Shaping a minibinder against a Paenibacillus lipase-like protein

The surface this binder covered had a greasy stretch of helix, rich in leucine, isoleucine and valine, beside a group of loops where small and aromatic residues mixed with charged ones. It belonged to a fungal lipase-like domain-containing protein from Paenibacillus. Every structure here came from computation, and every change in binding was a prediction, with nothing measured.

The target sequence was: MQMTKEQTDHLDIYLLAGVATRPGFFTDCQQILDGLCRSSWEEVRIQVVYPYGDYTRSLLRQIHEVRRDLFRRSKLRRPGGGQAAAEPVRQTSAGRSVLLIGHSGGGVAAYHAGKMLLEEGIVSDCRMVQVGAPKVRIDPALRDKVSYFYAVDSSGRINDPVTRIGSWGGFRTGRYGVPVWDAFRYAPGHIGSIQVVGGHADYFRARPPFIKDQVSNLQRTLGSVWEWMQDFARSPDYSS

The 70-residue binder began as: MTALERSKMLYGESLARNAEIFAMVDQGKDVSKELRELAKLIKSIPDLDLIQYAAGKLMVLVFHYPEVRS

The binder laid its third helix across the site, from the target's Arg22 and Arg205 at one end to Ile63 and Arg67 at the other. Its second helix lay against the target's Leu59 and Leu60, and its tail passed Arg67. Each trial mutated the best design so far, called the reference, and was compared with it.

Trial 1. Binder isoleucine 51 went to methionine, and glutamate 67 to aspartate. Ile51 had grazed the target's Ala20, while Glu67 had rested on the target's Arg67. Predicted binding after the two mutations was about the same, and neither was kept. Met51 reached the target's Ala20 and Tyr55, but the shorter Asp67 found no lasting partner. A gain may have offset a loss, or neither mattered much.

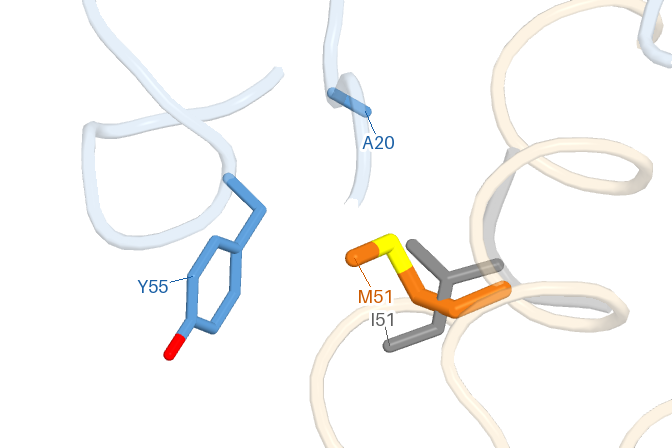
Isoleucine 51 to methionine, with the old side chain in gray, the new one in orange and the target's Ala20 and Tyr55 in blue. Only one of the repeated predictions is pictured each time, with dashes for its possible hydrogen bonds; a bond that most other predictions lack is treated as absent in the text.

Trial 2. Alanine 39, which sat in the binder's second helix against the target's Leu60, was changed to leucine. The way I saw it, this was a predicted loss for binding, and Ala39 stayed. Leu39 touched both Leu59 and Leu60 of the target, but binder Lys43 lost its hydrogen bonds to the backbone of target Thr56 and Arg57. The extra bulk probably nudged the helix out of position.

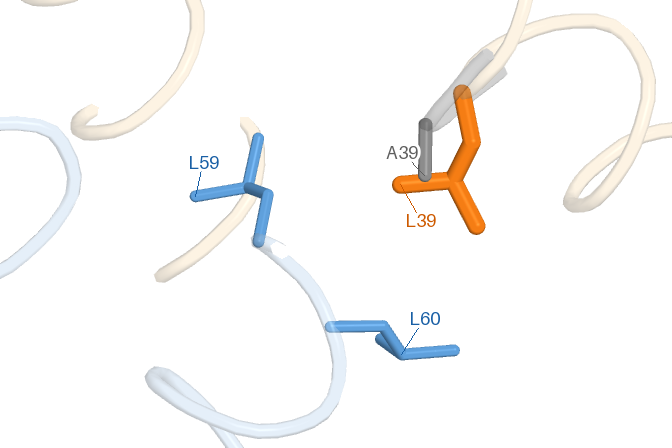
Alanine 39 to leucine, beside the target's Leu59 and Leu60.

Trial 3. Glutamate 67, lying against the target's Arg67 in the binder's tail, was changed to proline. Should this mutation be made, the prediction ran, recognition of the target would improve, so the variant became the reference. Pro67 leaned on the same arginine, and the contacts offered no explanation. Proline restricts the backbone and may have steadied the tail, though that was only a guess.

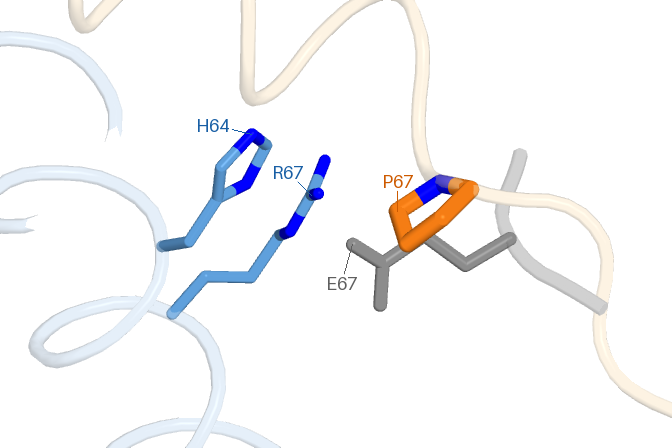
Glutamate 67 to proline, near the target's His64 and Arg67.

Trial 4. Alanine 55, in the binder's third helix, was changed to valine. It had lightly brushed the target's Val19, Ala20, Leu59 and Ile63. This variant's computed binding was weaker than that of the reference, and it was dropped. Val55 pressed on target Val19 and Leu59, while binder Gln52 left target Ala201 and binder Lys43 lost a hydrogen bond to the backbone of target Tyr55. The space seemed too tight for a branched side chain.

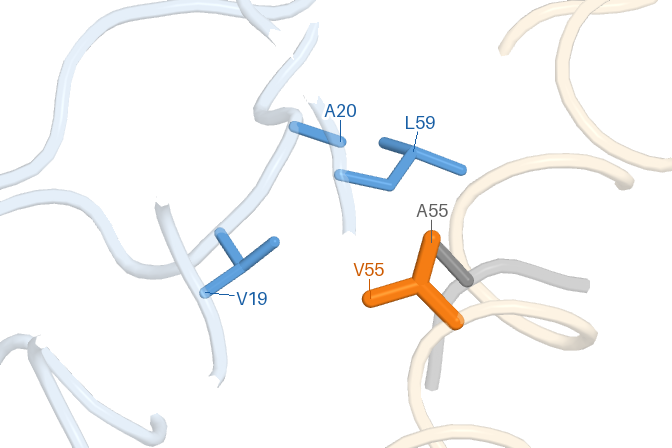
Alanine 55 to valine, among the target's Val19, Ala20 and Leu59.

Trial 5. Arginine 69, a tail residue with no persistent target contact in the reference, was changed to glutamine. Introducing it left the binder's predicted affinity essentially unchanged, and Arg69 stayed. Gln69 found no partner either. In the starting model the arginine had been near the target's like-charged Arg67 and Arg73, but any repulsion was apparently too small to matter.

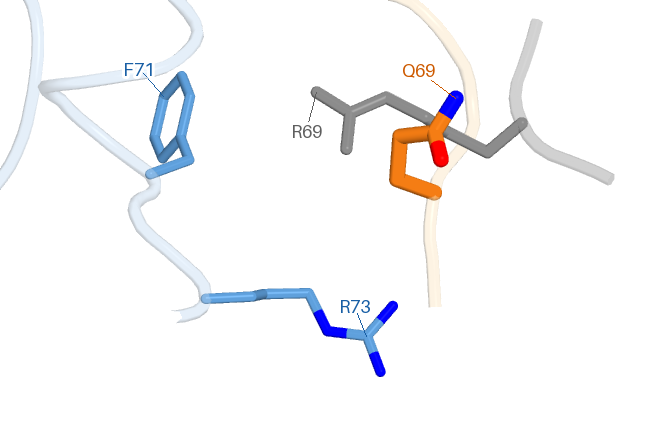
Arginine 69 to glutamine, with the target's Phe71 and Arg73.

Trial 6. Binder glycine 56 went to serine, and proline 67 back to glutamate. Gly56 had skimmed the target's Val162 and His200, and Pro67 had rested on the target's Arg67. Modelled binding after both mutations was about the same, so the reference stood. Ser56 settled against His200, while Glu67 only grazed the arginine. Serine may have made up for the missing proline, or the proline's advantage may have been modest.

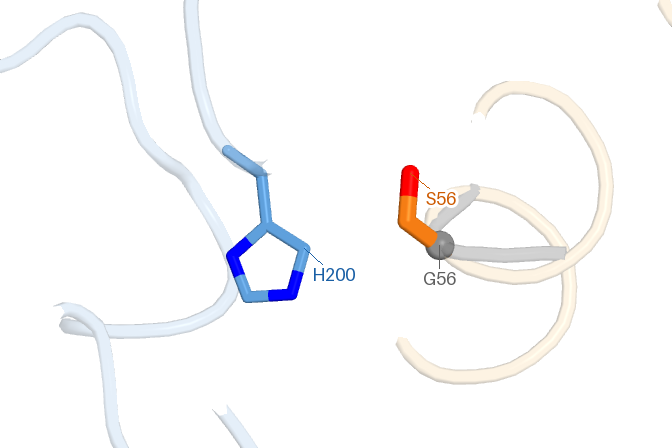
Glycine 56 to serine, next to the target's His200.

Trial 7. Leucine 48, at the start of the binder's third helix, was changed to phenylalanine. It had nestled against the target's Pro23 and Tyr55. As I read the prediction, this was a loss for binding, and the leucine remained. Phe48 kept both partners and added target Arg22, but binder Lys43 lost its hydrogen bond to the backbone of target Thr56. The rigid ring probably fitted this corner less well, despite touching more of it.

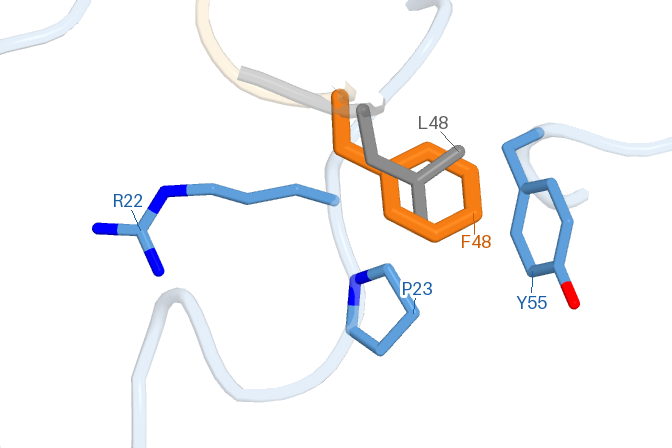
Leucine 48 to phenylalanine, with the target's Arg22, Pro23 and Tyr55.

Trial 8. Phenylalanine 63, near the far end of that helix, was changed to leucine. Its ring had spread over the target's Val66, Arg67, Leu70, Phe71 and Ile165. With this mutation, recognition was expected to continue much as before, and it was not adopted. Leu63 covered a smaller patch, made of target Ile63, Arg67 and Ile165. A sizeable hydrophobic side chain seemed to be enough here, aromatic or not.

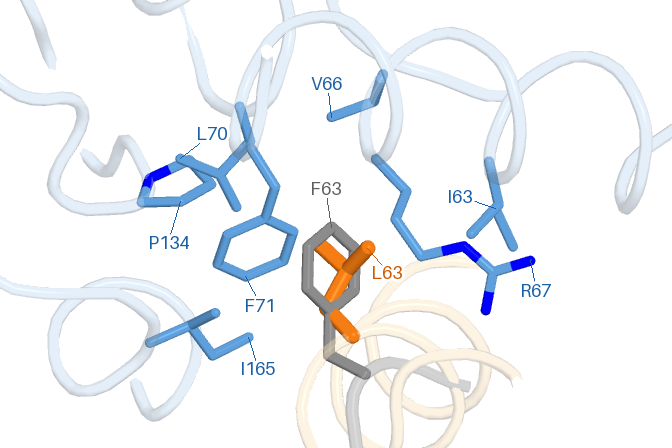
Phenylalanine 63 to leucine, with target residues including Ile63, Val66, Arg67, Leu70, Phe71 and Ile165.

Trial 9. Binder leucine 58 went to phenylalanine, and proline 67 to methionine. Leu58 had lain on the target's Leu59, Leu60 and Ile63, and Pro67 on the target's Arg67. The double variant's predicted binding was on par with that of the reference, which stayed in place. Both new residues kept their predecessors' partners, and binder Met59 reached target Val66. Each swap kept a nonpolar side chain on the same surface, which may be why little changed.

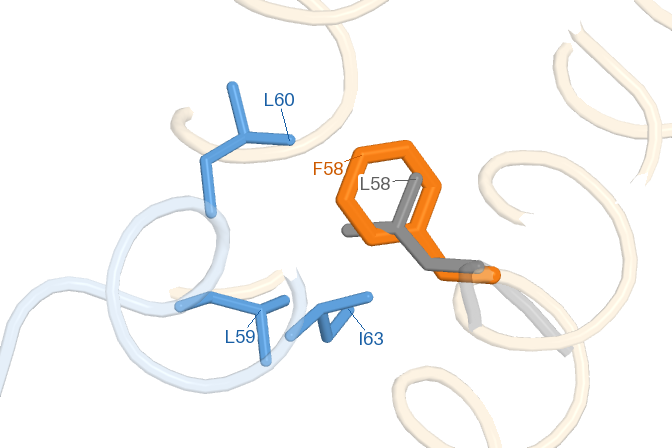
Leucine 58 to phenylalanine, against the target's Leu59, Leu60 and Ile63.

Trial 10. Binder leucine 58, on the target's Leu59, Leu60 and Ile63, was changed to phenylalanine on its own. Introducing the ring left computed affinity about where it was, and Leu58 stayed. Phe58 again met the same residues, so this patch seemed to have room for either side chain. That also suggested that methionine 67 had cost little in the previous trial, arguing against a strict need for proline.

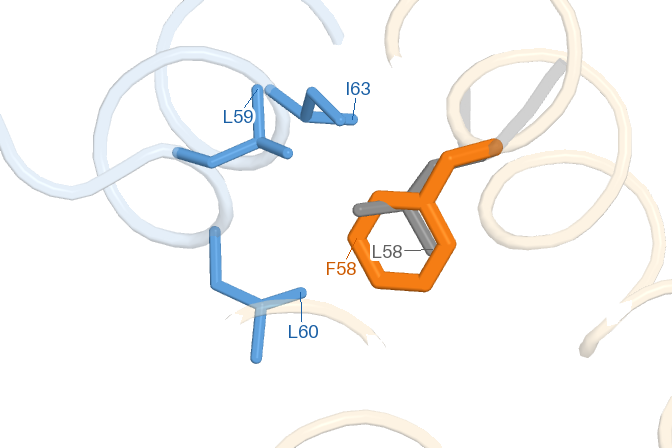
Leucine 58 to phenylalanine as a single mutation, with the target's Leu59, Leu60 and Ile63.

Trial 11. Binder lysine 43 went to glutamate, and proline 66 to histidine. Lys43 had touched the target's Leu59 and hydrogen-bonded to the backbone of Tyr55, Thr56 and Arg57, while Pro66 had only brushed the target's Arg67. Predicted binding after these mutations was stronger, and both entered the reference. Glu43 hydrogen-bonded to the backbone of Leu59 instead, and His66 lay against Arg67, bonding to it through its own backbone. Binder Val68 gained target Leu70, although binder Val62 lost its bond to Arg67 and Phe63 left target Phe71. A better seated tail was a plausible cause, but neither mutation could be credited alone.

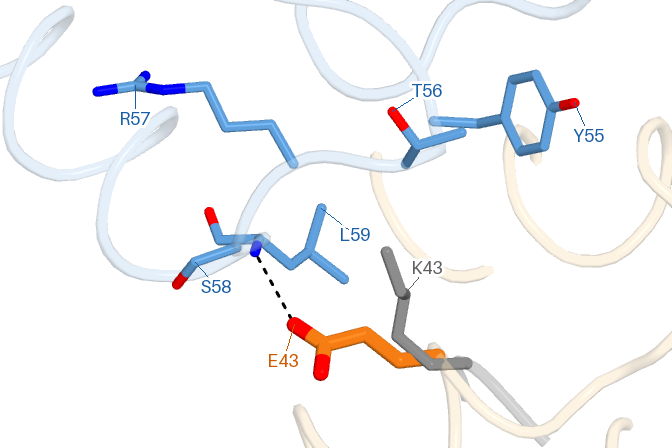
Lysine 43 to glutamate, beside the target's Tyr55, Thr56, Arg57, Ser58 and Leu59.

Trial 12. Binder arginine 69, still without a regular partner on the target, was changed to lysine. To my eye the predicted result was a non-event for binding, and the reference was retained. Lys69 merely brushed the target's Phe71. Together with the earlier glutamine, this suggested that the position lay outside the working interface.

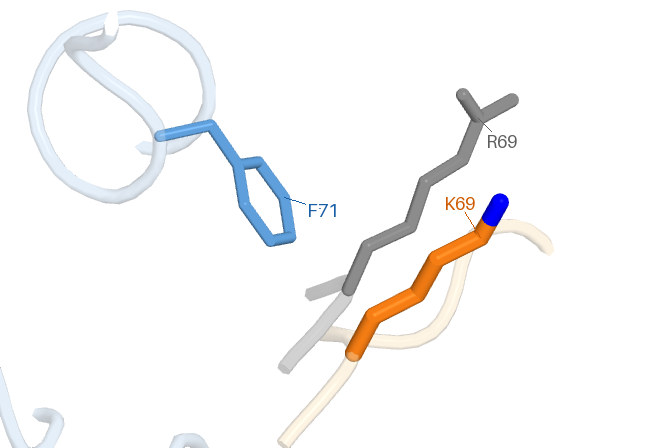
Arginine 69 to lysine, near the target's Phe71.

Trial 13. Binder leucine 35 and tyrosine 53 both went to phenylalanine. Leu35 had grazed the target's Leu60, while Tyr53 had rested on target Ala201 and Asp202 and hydrogen-bonded to Asp202 and Arg205. Should both be made, recognition was predicted to deteriorate, so neither was kept. Phe53 kept the packing but had no hydroxyl for the bonds. Phe35 still hardly met Leu60, and binder Arg36 lost touch with it. Either a disturbed second helix or a nonpolar ring beside charged residues could have been responsible.

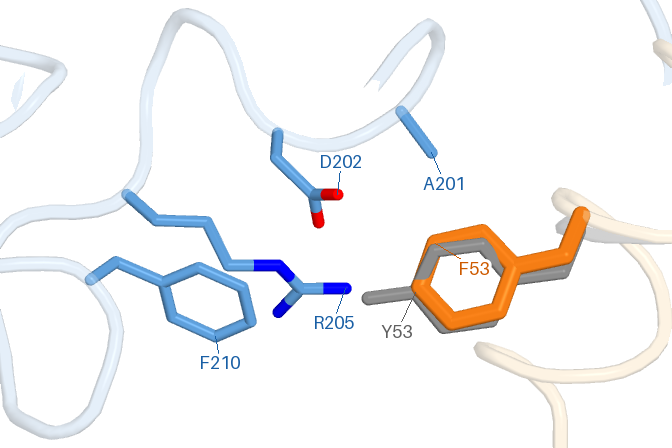
Tyrosine 53 to phenylalanine, with the target's Ala201, Asp202, Arg205 and Phe210.

Trial 14. Binder glutamate 43, which lay against the target's Leu59 and bonded to its backbone, was changed to glutamine. This variant's modelled binding was level with that of the reference, and Glu43 stayed. Gln43 still touched Leu59 but hydrogen-bonded to the backbone of target Tyr55 and Arg57. A negative charge therefore looked unnecessary, since this stretch of backbone offered partners to several long polar side chains.

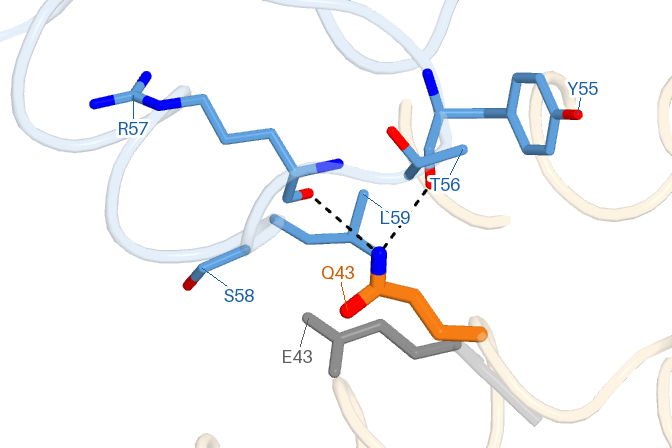
Glutamate 43 to glutamine, along the target's Tyr55, Thr56, Arg57, Ser58 and Leu59.

Trial 15. Binder alanine 55, now resting on the target's Leu59, was changed to isoleucine. Introducing it decreased the predicted affinity, and the alanine was retained. Ile55 reached target Val19 and Ala20 as well, but binder Gln52 came away from target Phe25 and Ala201, and binder Leu48 shifted from target Pro23 to Arg22. As with valine, added bulk appeared to displace the neighbouring part of the helix.

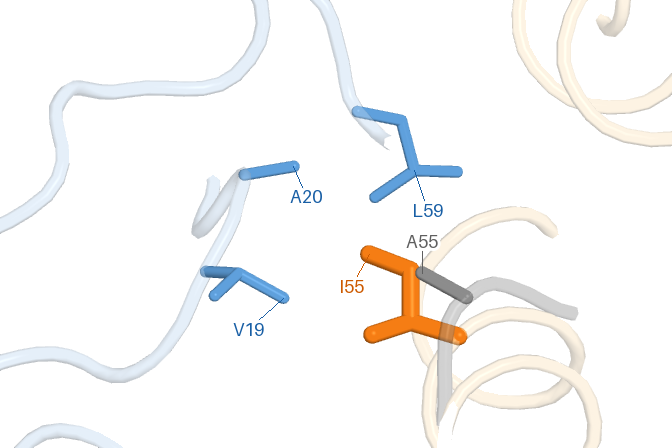
Alanine 55 to isoleucine, among the target's Val19, Ala20 and Leu59.

Trial 16. Binder tyrosine 53, which packed on the target's Ala201 and Asp202 and bonded to Asp202 and Arg205, was changed to isoleucine. Computed binding after the mutation was about the same, and Tyr53 stayed. Ile53 made no hydrogen bonds to the target and only skimmed Ala201 and Arg205. The tyrosine's bonds thus seemed dispensable, making their loss a poor explanation for trial 13.

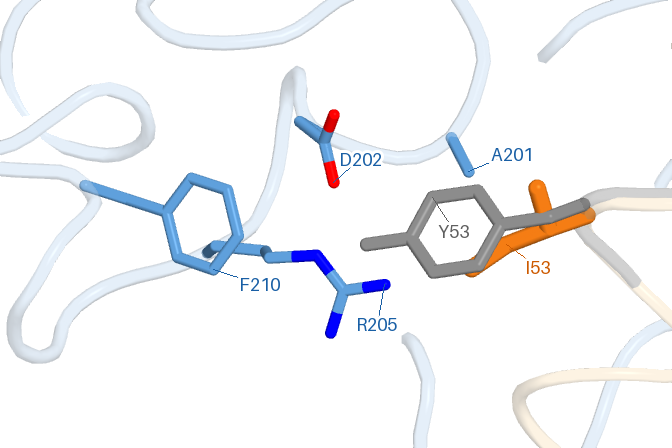
Tyrosine 53 to isoleucine, with the target's Ala201, Asp202, Arg205 and Phe210.

Trial 17. Binder aspartate 49 went to valine, and alanine 55 to leucine. Asp49 had formed salt bridges with the target's Arg22 and Arg205, and Ala55 had sat on target Leu59. The way I saw it, the pair was a large predicted loss for binding, and it was discarded. Val49 merely touched Arg205, Leu55 pushed against target Val19 and Leu59, and binder Leu48 lost target Pro23 and Tyr55. Lost charge pairing and crowding may both have contributed, though their shares could not be separated.

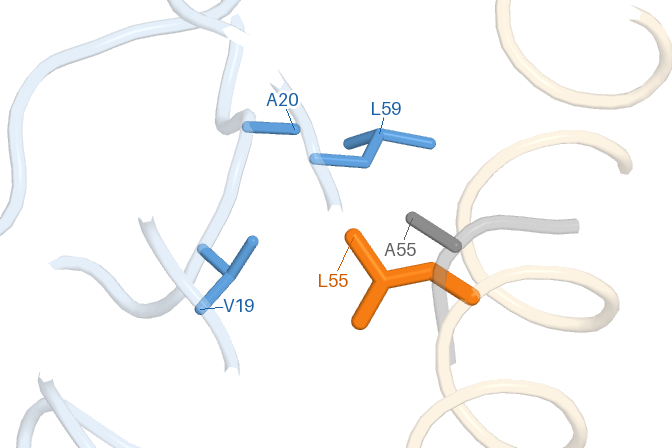
Alanine 55 to leucine, among the target's Val19, Ala20 and Leu59.

Trial 18. Binder leucine 48, tucked against the target's Pro23 and Tyr55, was changed to asparagine. With this mutation, recognition was expected to deteriorate sharply, and Leu48 stayed. Asn48 left both rings and hydrogen-bonded to target Arg22, which lost its salt bridge to binder Asp49. Binder Gln52 gained hydrogen bonds to target Val19, Ala20 and Thr21, but Tyr53 lost its bond to target Arg205. The new polar contacts apparently could not replace a snug hydrophobic fit and the charge pair next door.

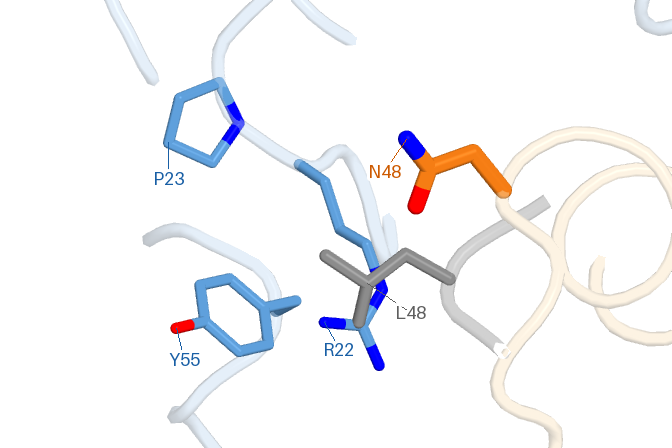
Leucine 48 to asparagine, with the target's Arg22, Pro23 and Tyr55.

The best design overall was the one from trial 11, carrying lysine 43 to glutamate, proline 66 to histidine and glutamate 67 to proline. It was predicted to bind better than the starting design, and its interface was modelled with confidence.

Its sequence was: MTALERSKMLYGESLARNAEIFAMVDQGKDVSKELRELAKLIESIPDLDLIQYAAGKLMVLVFHYHPVRS

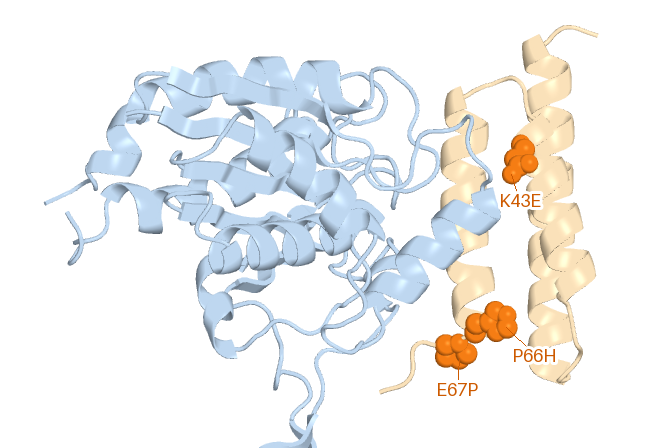
The final complex, with the target in pale blue, the binder in pale orange and the side chains that differ from the start as orange spheres.

For this target, the predictions favored a hydrophobic helix face, with binder Leu58, Met59, Val60, Val62 and Phe63 covering the surface around target Leu59, Ile63, Val162 and Ile165. Position 58 accepted phenylalanine and position 63 leucine, while the other three went untested. At the helix's start they favored leucine at 48 against target Pro23 and Tyr55, beside an aspartate at 49 pairing with target Arg22 and Arg205, although that aspartate was never changed alone.

They also favored alanine at binder positions 39 and 55, a long polar residue at 43 to meet the target's backbone, and a tail with His66 and Pro67 against target Arg67, though histidine's own contribution was unresolved and proline did not look essential. Positions 53 and 69 allowed some freedom. The changes to avoid, on these predictions, were an aromatic or small polar residue at 48 and extra bulk at 39 or 55, where larger side chains touched more of the target but displaced their neighbours' contacts.